# Substitutions in a nanobody against an amidase

The target is N-acetylmuramoyl-L-alanine amidase from a Caulobacteraceae bacterium: MRQITHLVVHCTATPKNTTIASIRRYWKEALGWKSVGYHKIIEANGNIVQLAPDSAITNGVQGHNSTSLHVCYIGGKDEDDRTIGQRQAIAAVLLGWLQKYPKARICGHRDFAGVTKDCPRFSAEKEYGYLYLTAAGKPPQV

The starting nanobody, numbered sequentially along its chain, is: QVQLVESGGGLVQAEGSLRLSCLVSGDTFDLAGLGWYRQAPGKQREFVARIYPNGRTKYADSVRGRFTISKDNSKKTLYLQMGSLQPEDTAVYYCRLVSLFVYWGQGTQVTVSS

Structure prediction before any mutation:
């Protein structure tokens, strides 16, 4: 079982109508990846699609993936364009992970050292940090 | 707009060689996945070879060791060097560029006579 220290929020940096199929094709055919970038991806309508089990290591942030879980919203080409459904879905995913990994920290891709891109277009801990208190209302995790 | 133009096809004898070229217009060439596909009469279009931005390559088993994919970023040109050609290599060969979108050339005919 992997030890998880970070719950990382991403955007695809694409238009909102970008499909999961085109993102998977880009990973495979343009980047040459054998695995996916994120554990969960959130469509514009708020639908949560699991791309890999939480036990898998994905390609979300170079050098940090062995201890991270990754959730991504489709969008964020030029600005934080999360829909209401996407905002709520990210919160639900992060809460579920915090209940399983109560010591993990919420962050964005841009919060890692050496990252120059503005992914996910907002401060993930400032936006979602209230979830630490919400998750702490649960019994201690073993 | 990205455009792909293939050239270099033609008629060649078995065991012969051809070099296909694909000139790409636009500024996405260096960062794109690039490849060759082919379609023989009555068959589905099939993968032949792919080259990634970092220079790694992938080949279909049927062409491994006989075909070499390469590119020249300064000329915005993708190549396929085809050696030891056999009649079953007869097909229309298509250039493919992948970014968030897929672009195809119009194809070039390769005919291998016995």
């Amino acid at each position: 079982m992997r030890q998880i220290t970070h719950l990382v929020v991403h955007c695809t940096a694409t238009p909102k109508n970008t499909t999961i199929a085109s993102i998977r094709r880009y990973w495979k055919e343009a980047l040459g990846w054998k695995s996916v970038g994120y554990h969960k991806i959130i469509e514009a309508n708020g639908n949560i699609v699991q791309l890999a089990p939480d036990s898998a290591i994905t390609n979300g942030v170079q050098g940090h993936n062995s201890t991270s879980l990754h959730v991504c919203y489709i969008g964020g080409k030029d600005e934080d364009d999360r829909t209401i459904g996407q905002r709520q879905a990210i919160a639900a995913v992060l809460l579920g992970w915090l209940q399983k990994y109560p010591k993990a920290r919420i962050c964005g891709h841009r919060d890692f050292a050496g990252v120059t891109k503005d992914c996910p277009r907002f401060s993930a801990e400032k936006e979602y940090g209230y979830l630490y208190l919400t998750a702490a209302g649960k019994p201690p995790q073993v | 707009q990205v455009q792909l133009v293939e050239s270099g096809g033609g008629l060649v004898q078995a065991e012969g060689s051809l070099r296909l070229s694909c000139l790409v217009s636009g500024d996405t060439f260096d960062l794109a996945g690039l490849g060759w596909y082919r379609q023989a009469p009555g068959k589905q279009r099939e993968f032949v070879a792919r080259i990634y931005p970092n220079g790694r390559t992938k080949y279909a088993d049927s062409v491994r060791g006989r075909f070499t994919i390469s590119k020249d970023n300064s000329k915005k040109t993708l190549y396929l060097q085809m050696g030891s050609l056999q009649p079953e290599d007869t097909a229309v060969y298509y250039c493919r560029l992948v970014s968030l979108f897929v672009y195809w050339g119009q194809g070039t005919q390769v005919t291998v006579s016995s």

All structures and effects on binding described here are computed, and none is measured.

1. Is the V102Y mutant expected to keep, gain or lose binding? It is likely to lose binding. V102 in the binder's CDR3 loop rests against target R25, and with tyrosine there the nanobody cannot be placed reliably. The ring may be too bulky for this spot. The starting design remains the parent sequence.

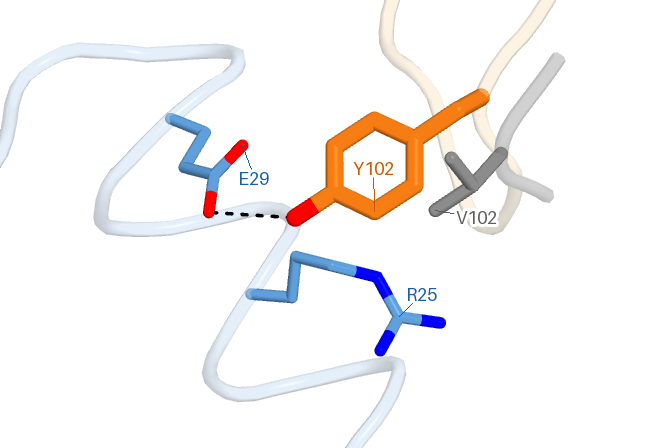
V102Y is shown with the old side chain in gray, the new one in orange, and target R25 and E29 in blue. Dashes in these pictures mark polar contacts in a single prediction; the text goes by what most predictions agree on, which may be fewer bonds.

2. Are R96F and L100I together deleterious to predicted binding? Yes, severely. In the parent sequence, R96 forms a salt bridge with target E29, while L100 lies against target T14 and Y26 and makes a backbone hydrogen bond to R25. The mutant has no dependable bound structure, and this pair alone cannot show which CDR3 substitution is responsible.

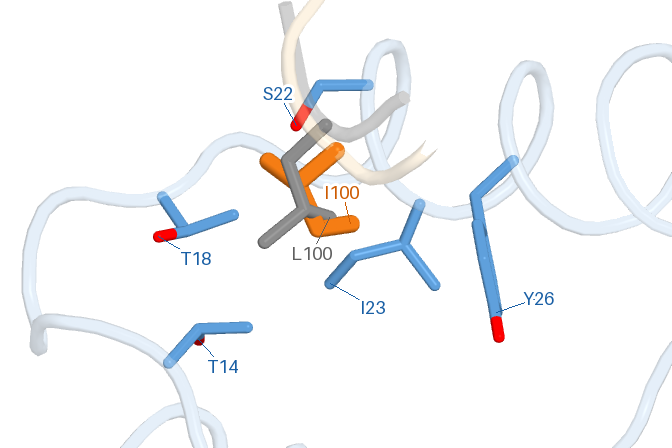
L100I is shown with target T14, T18, S22, I23 and Y26.

3. Is R96I alone predicted to be beneficial, detrimental or neutral? Strongly detrimental, with the binding position left uncertain. Isoleucine removes a possible repulsion between binder R96 and target R25, but it also gives up the salt bridge to E29. That attraction appears to outweigh the cost of a nearby like charge.

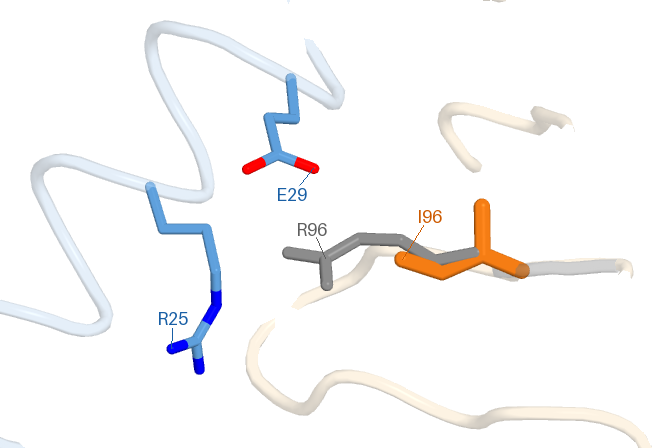
R96I is laid onto the parent's pose, beside target R25 and E29.

4. How do S99K and F101S change modelled binding? They boost it. Binder S99 only grazes target Y26, whereas the longer lysine lies against it. Position 101 has little contact with target R25 before or after, and binder L100 gains a contact with target I23. Closer CDR3 packing may explain the gain, though neither substitution is tested alone. This mutant becomes the parent sequence.

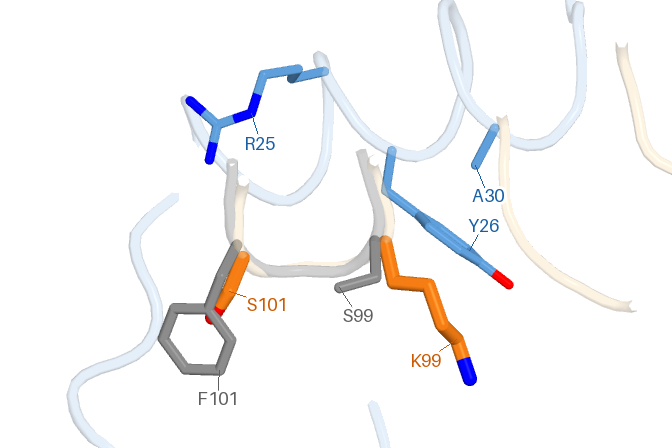
S99K and F101S are shown with target R25, Y26 and A30.

5. Is predicted binding up, down or flat after G33E? Sharply down, and no reliable complex emerges. G33 in the binder's CDR1 sits just within reach of target E29 and A30. Glutamate probably crowds a space that suits glycine, and it would bring a negative charge close to E29.

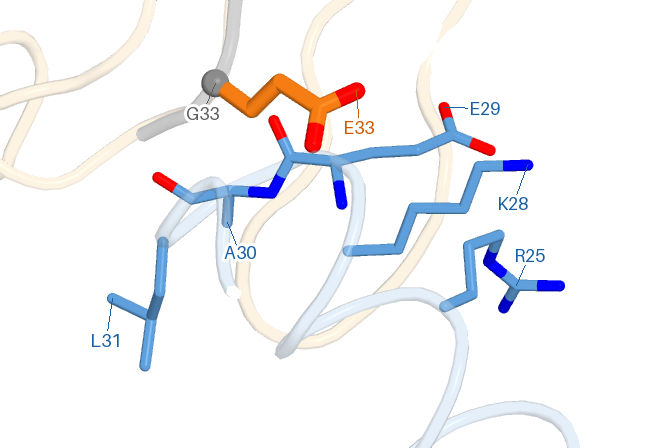
G33E is laid onto the parent's pose, with target R25, K28, E29, A30 and L31.

6. Is the binder with K99T and L100M expected to be weaker or stronger? Stronger. Threonine keeps only a light touch on target Y26, while methionine retains leucine's contacts with target T14, I23 and Y26 and the backbone hydrogen bond to R25. The contacts do not explain the gain, although flexible methionine may fit this patch better. Both substitutions enter the parent sequence.

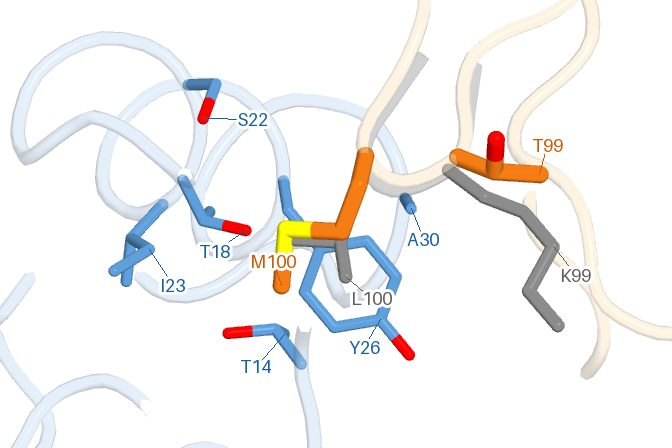
L100M and K99T are shown with target T14, T18, S22, I23, Y26 and A30.

7. Should the mutant with Y52F and V102S keep, gain or lose binding? It is predicted to lose a great deal. Y52 in the binder's CDR2 covers target E29, A30, L31 and G32, and binder V102 meets target R25. Removing the tyrosine hydroxyl and replacing valine with a small polar residue leaves the placement uncertain, and either loss could matter.

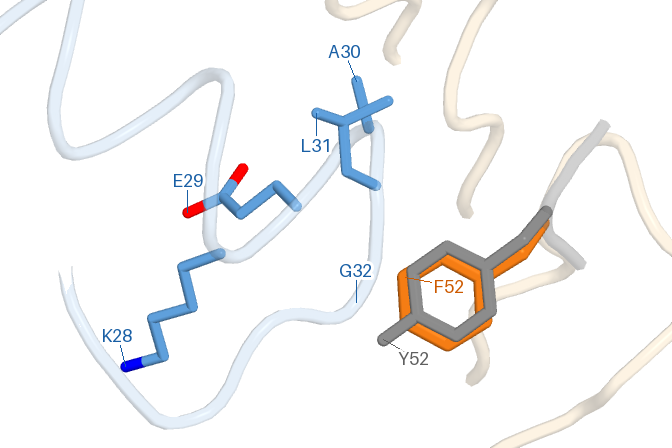
Y52F is shown with target K28, E29, A30, L31 and G32.

8. Do G33R and Y52K harm computed binding? Yes, greatly, and the mutant finds no convincing position on the target. Long, positive side chains replace both the glycine near target E29 and A30 and the ring covering E29 through G32. Mutants with either charge at binder position 33 fare badly, which suggests limited room, though Y52K may contribute here.

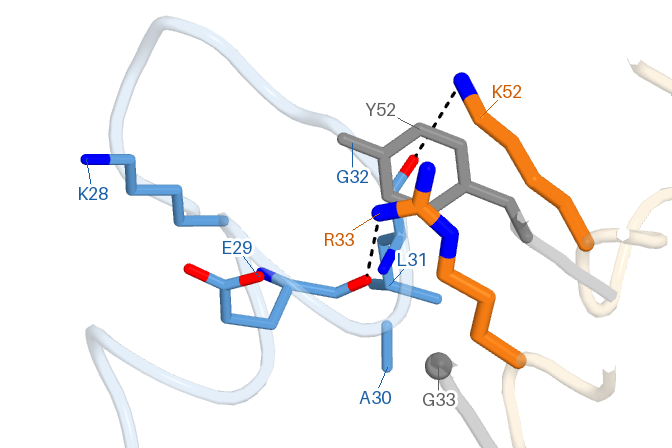
Y52K and G33R are shown with target K28 through G32.

9. Which word fits the predicted effect of binder L31Y: beneficial, detrimental or neutral? Roughly neutral. Neither leucine nor tyrosine at this CDR1 position makes a lasting contact with the target, so the ring seems to add nothing. The parent sequence keeps leucine.

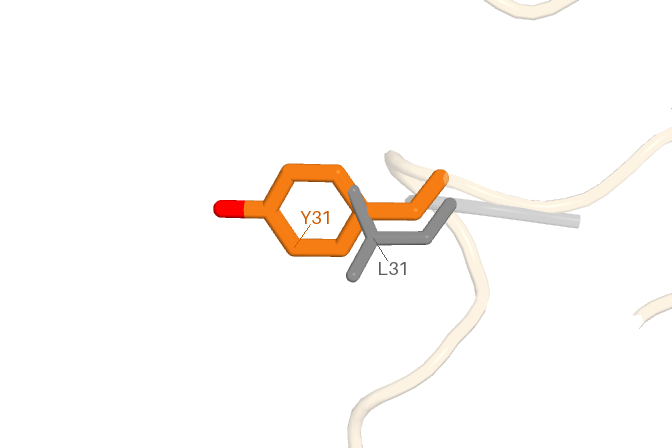
Binder L31Y is shown with no target residue close enough to be drawn.

10. What do R56S and R96H do to expected binding? They erode it badly, leaving no trustworthy bound structure. Binder R56 only brushes target L31 and G32, but R96 supplies a salt bridge to target E29 that the shorter, mostly uncharged histidine is unlikely to replace. Given the result for R96I, position 96 is the likelier cause.

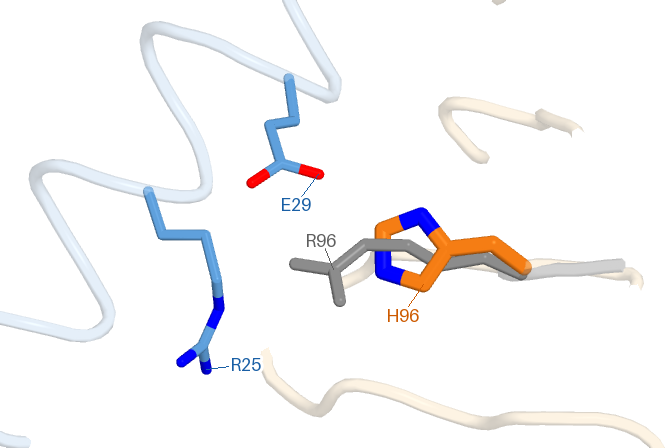
R96H is laid onto the parent's pose, beside target R25 and E29.

11. Does modelled binding go up, go down or stay flat with R50K and S101E? Down. Binder R50 lies against target E29 and forms a salt bridge with it, while lysine hardly reaches it. Position 101 stays at the fringe of target R25. Binder Y52 and V98 also lose contact with E29. New contacts from binder L31, P53 and V98 to target Y26, L31 and A30, respectively, apparently fail to make up for the looser hold on E29.

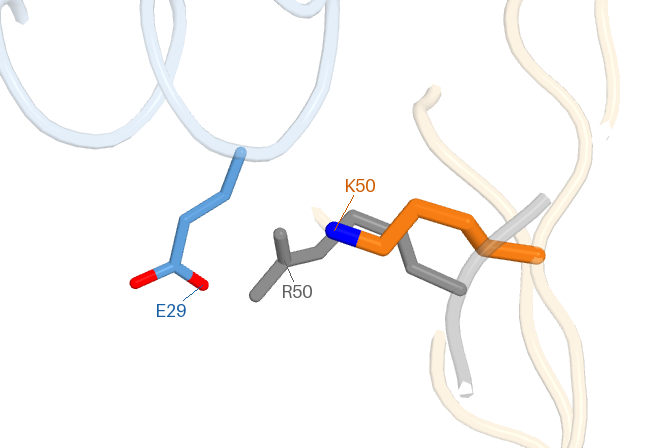
R50K is shown with target E29.

12. Does M100Y make predicted binding weaker or stronger? Weaker. Tyrosine still meets target T14, I23 and Y26, but the backbone hydrogen bond to target R25 disappears. The rigid ring may shift the loop away from a position that both leucine and methionine allow.

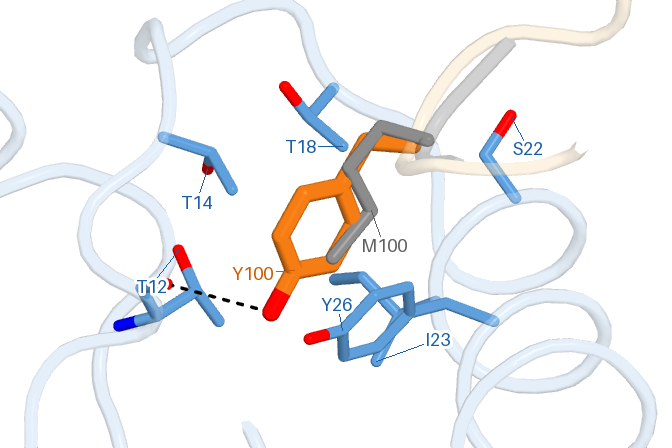
M100Y is shown with target T12, T14, T18, S22, I23 and Y26.

13. Is the P53R mutant expected to keep, gain or lose binding? It is likely to gain a great deal. Proline only skims target A30. Arginine hydrogen-bonds to target Y26, rests against target L31 and makes a backbone-to-backbone hydrogen bond with A30, plausibly helped by the amide hydrogen that proline lacks. Binder L31 also gains a backbone hydrogen bond to target Y26, and binder R56 bonds to the backbone of target L31. P53R joins the parent sequence.

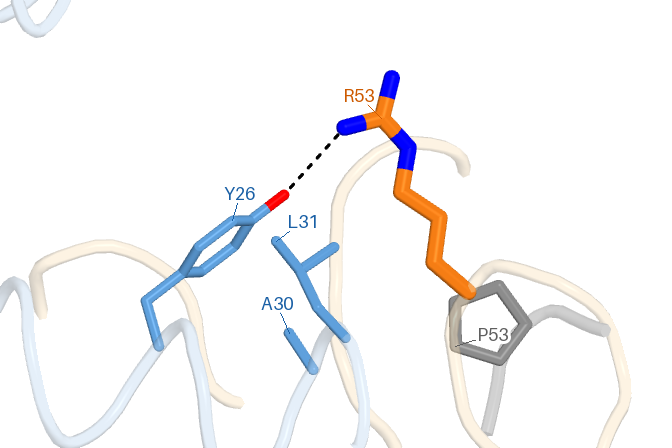
P53R is shown with target Y26, A30 and L31.

14. Are R50F and Y52F deleterious to modelled binding? Yes. F50 still touches target E29 but cannot form the salt bridge, and F52 loses tyrosine's contact with target L31. Binder V98 also trades target R25 and E29 for A30. Nonpolar rings seem poor replacements here, though their separate effects are unknown.

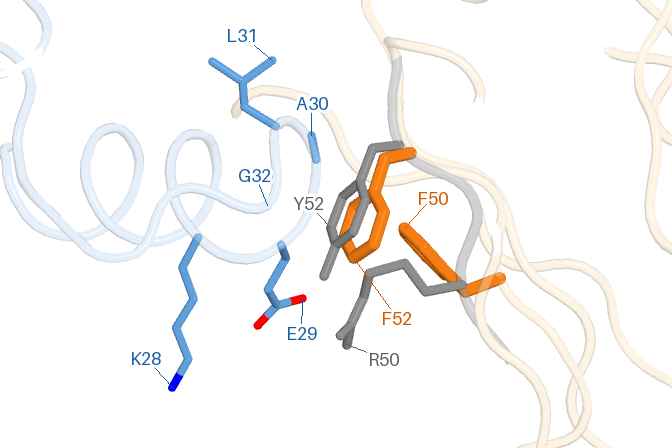
Y52F and R50F are shown with target K28 through G32.

15. Are binder L31D and T99I together predicted to be beneficial, detrimental or neutral? Detrimental. D31 keeps the backbone hydrogen bond to target Y26, and I99 presses against Y26 where threonine only brushes it and target S22. These contacts do not account for the decline.

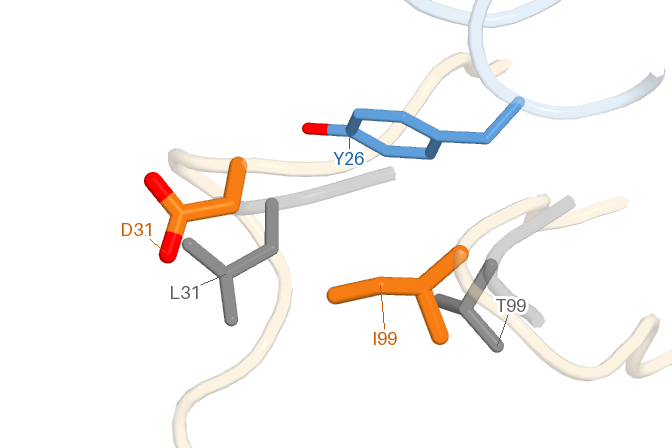
Binder L31D and T99I are shown with target Y26.

16. Is computed binding weaker or stronger with R50N and Y52K? Weaker. The short, neutral asparagine loses arginine's salt bridge to target E29 and makes no stable contact of its own. Lysine keeps tyrosine's contacts with target E29, A30 and G32 but misses target L31. Either loss may contribute, and the parent sequence is unchanged.

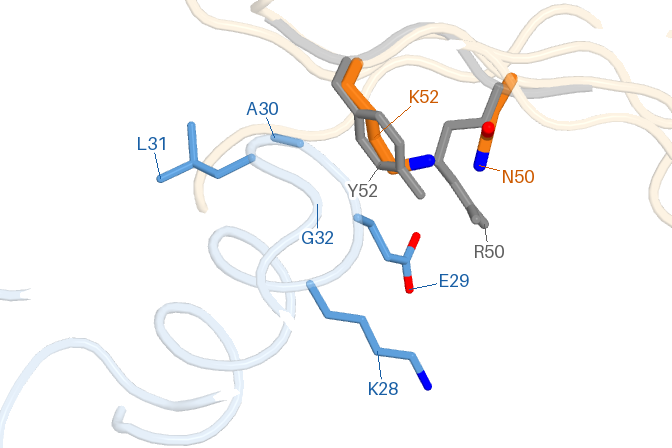
Y52K and R50N are shown with target K28 through G32.

The best design carries P53R, S99T, L100M and F101S. Its interface is modelled with confidence, and it is predicted to bind far better than the starting nanobody: QVQLVESGGGLVQAEGSLRLSCLVSGDTFDLAGLGWYRQAPGKQREFVARIYRNGRTKYADSVRGRFTISKDNSKKTLYLQMGSLQPEDTAVYYCRLVTMSVYWGQGTQVTVSS

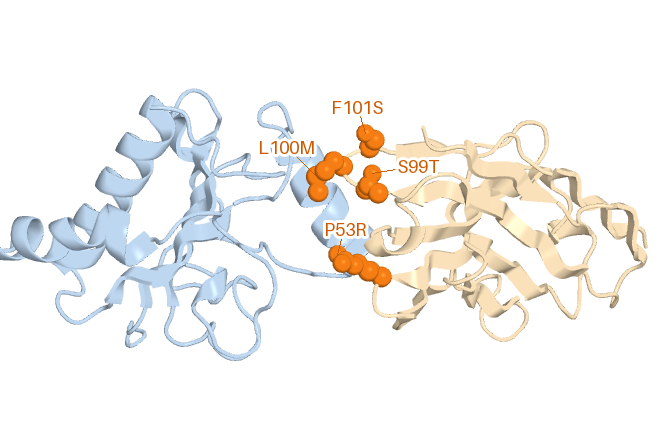
The final complex is shown with the target in pale blue, the binder in pale orange and the side chains that differ from the start as orange spheres.

The predictions favor a binder that holds the target's helical stretch from S22 to L31, with arginines at binder positions 50 and 96 pairing with target E29. In CDR2 they also favor tyrosine at 52, covering target E29 through G32, and arginine at 53, which joins binder R56 in hydrogen bonding to the backbone at the helix end. In CDR3 they favor a flexible nonpolar side chain such as methionine at 100, against target T14, T18, I23 and Y26, with compact valines at 98 and 102 beside target R25. T99 and S101 belong to the best design, but their individual value is untested.

The predictions disfavor tyrosine at binder positions 100 and 102, and large charged residues in place of G33. Every mutant that replaces binder R50, Y52 or R96 fares worse, even one that keeps the charge with R50K, although among these positions only 96 is tested alone.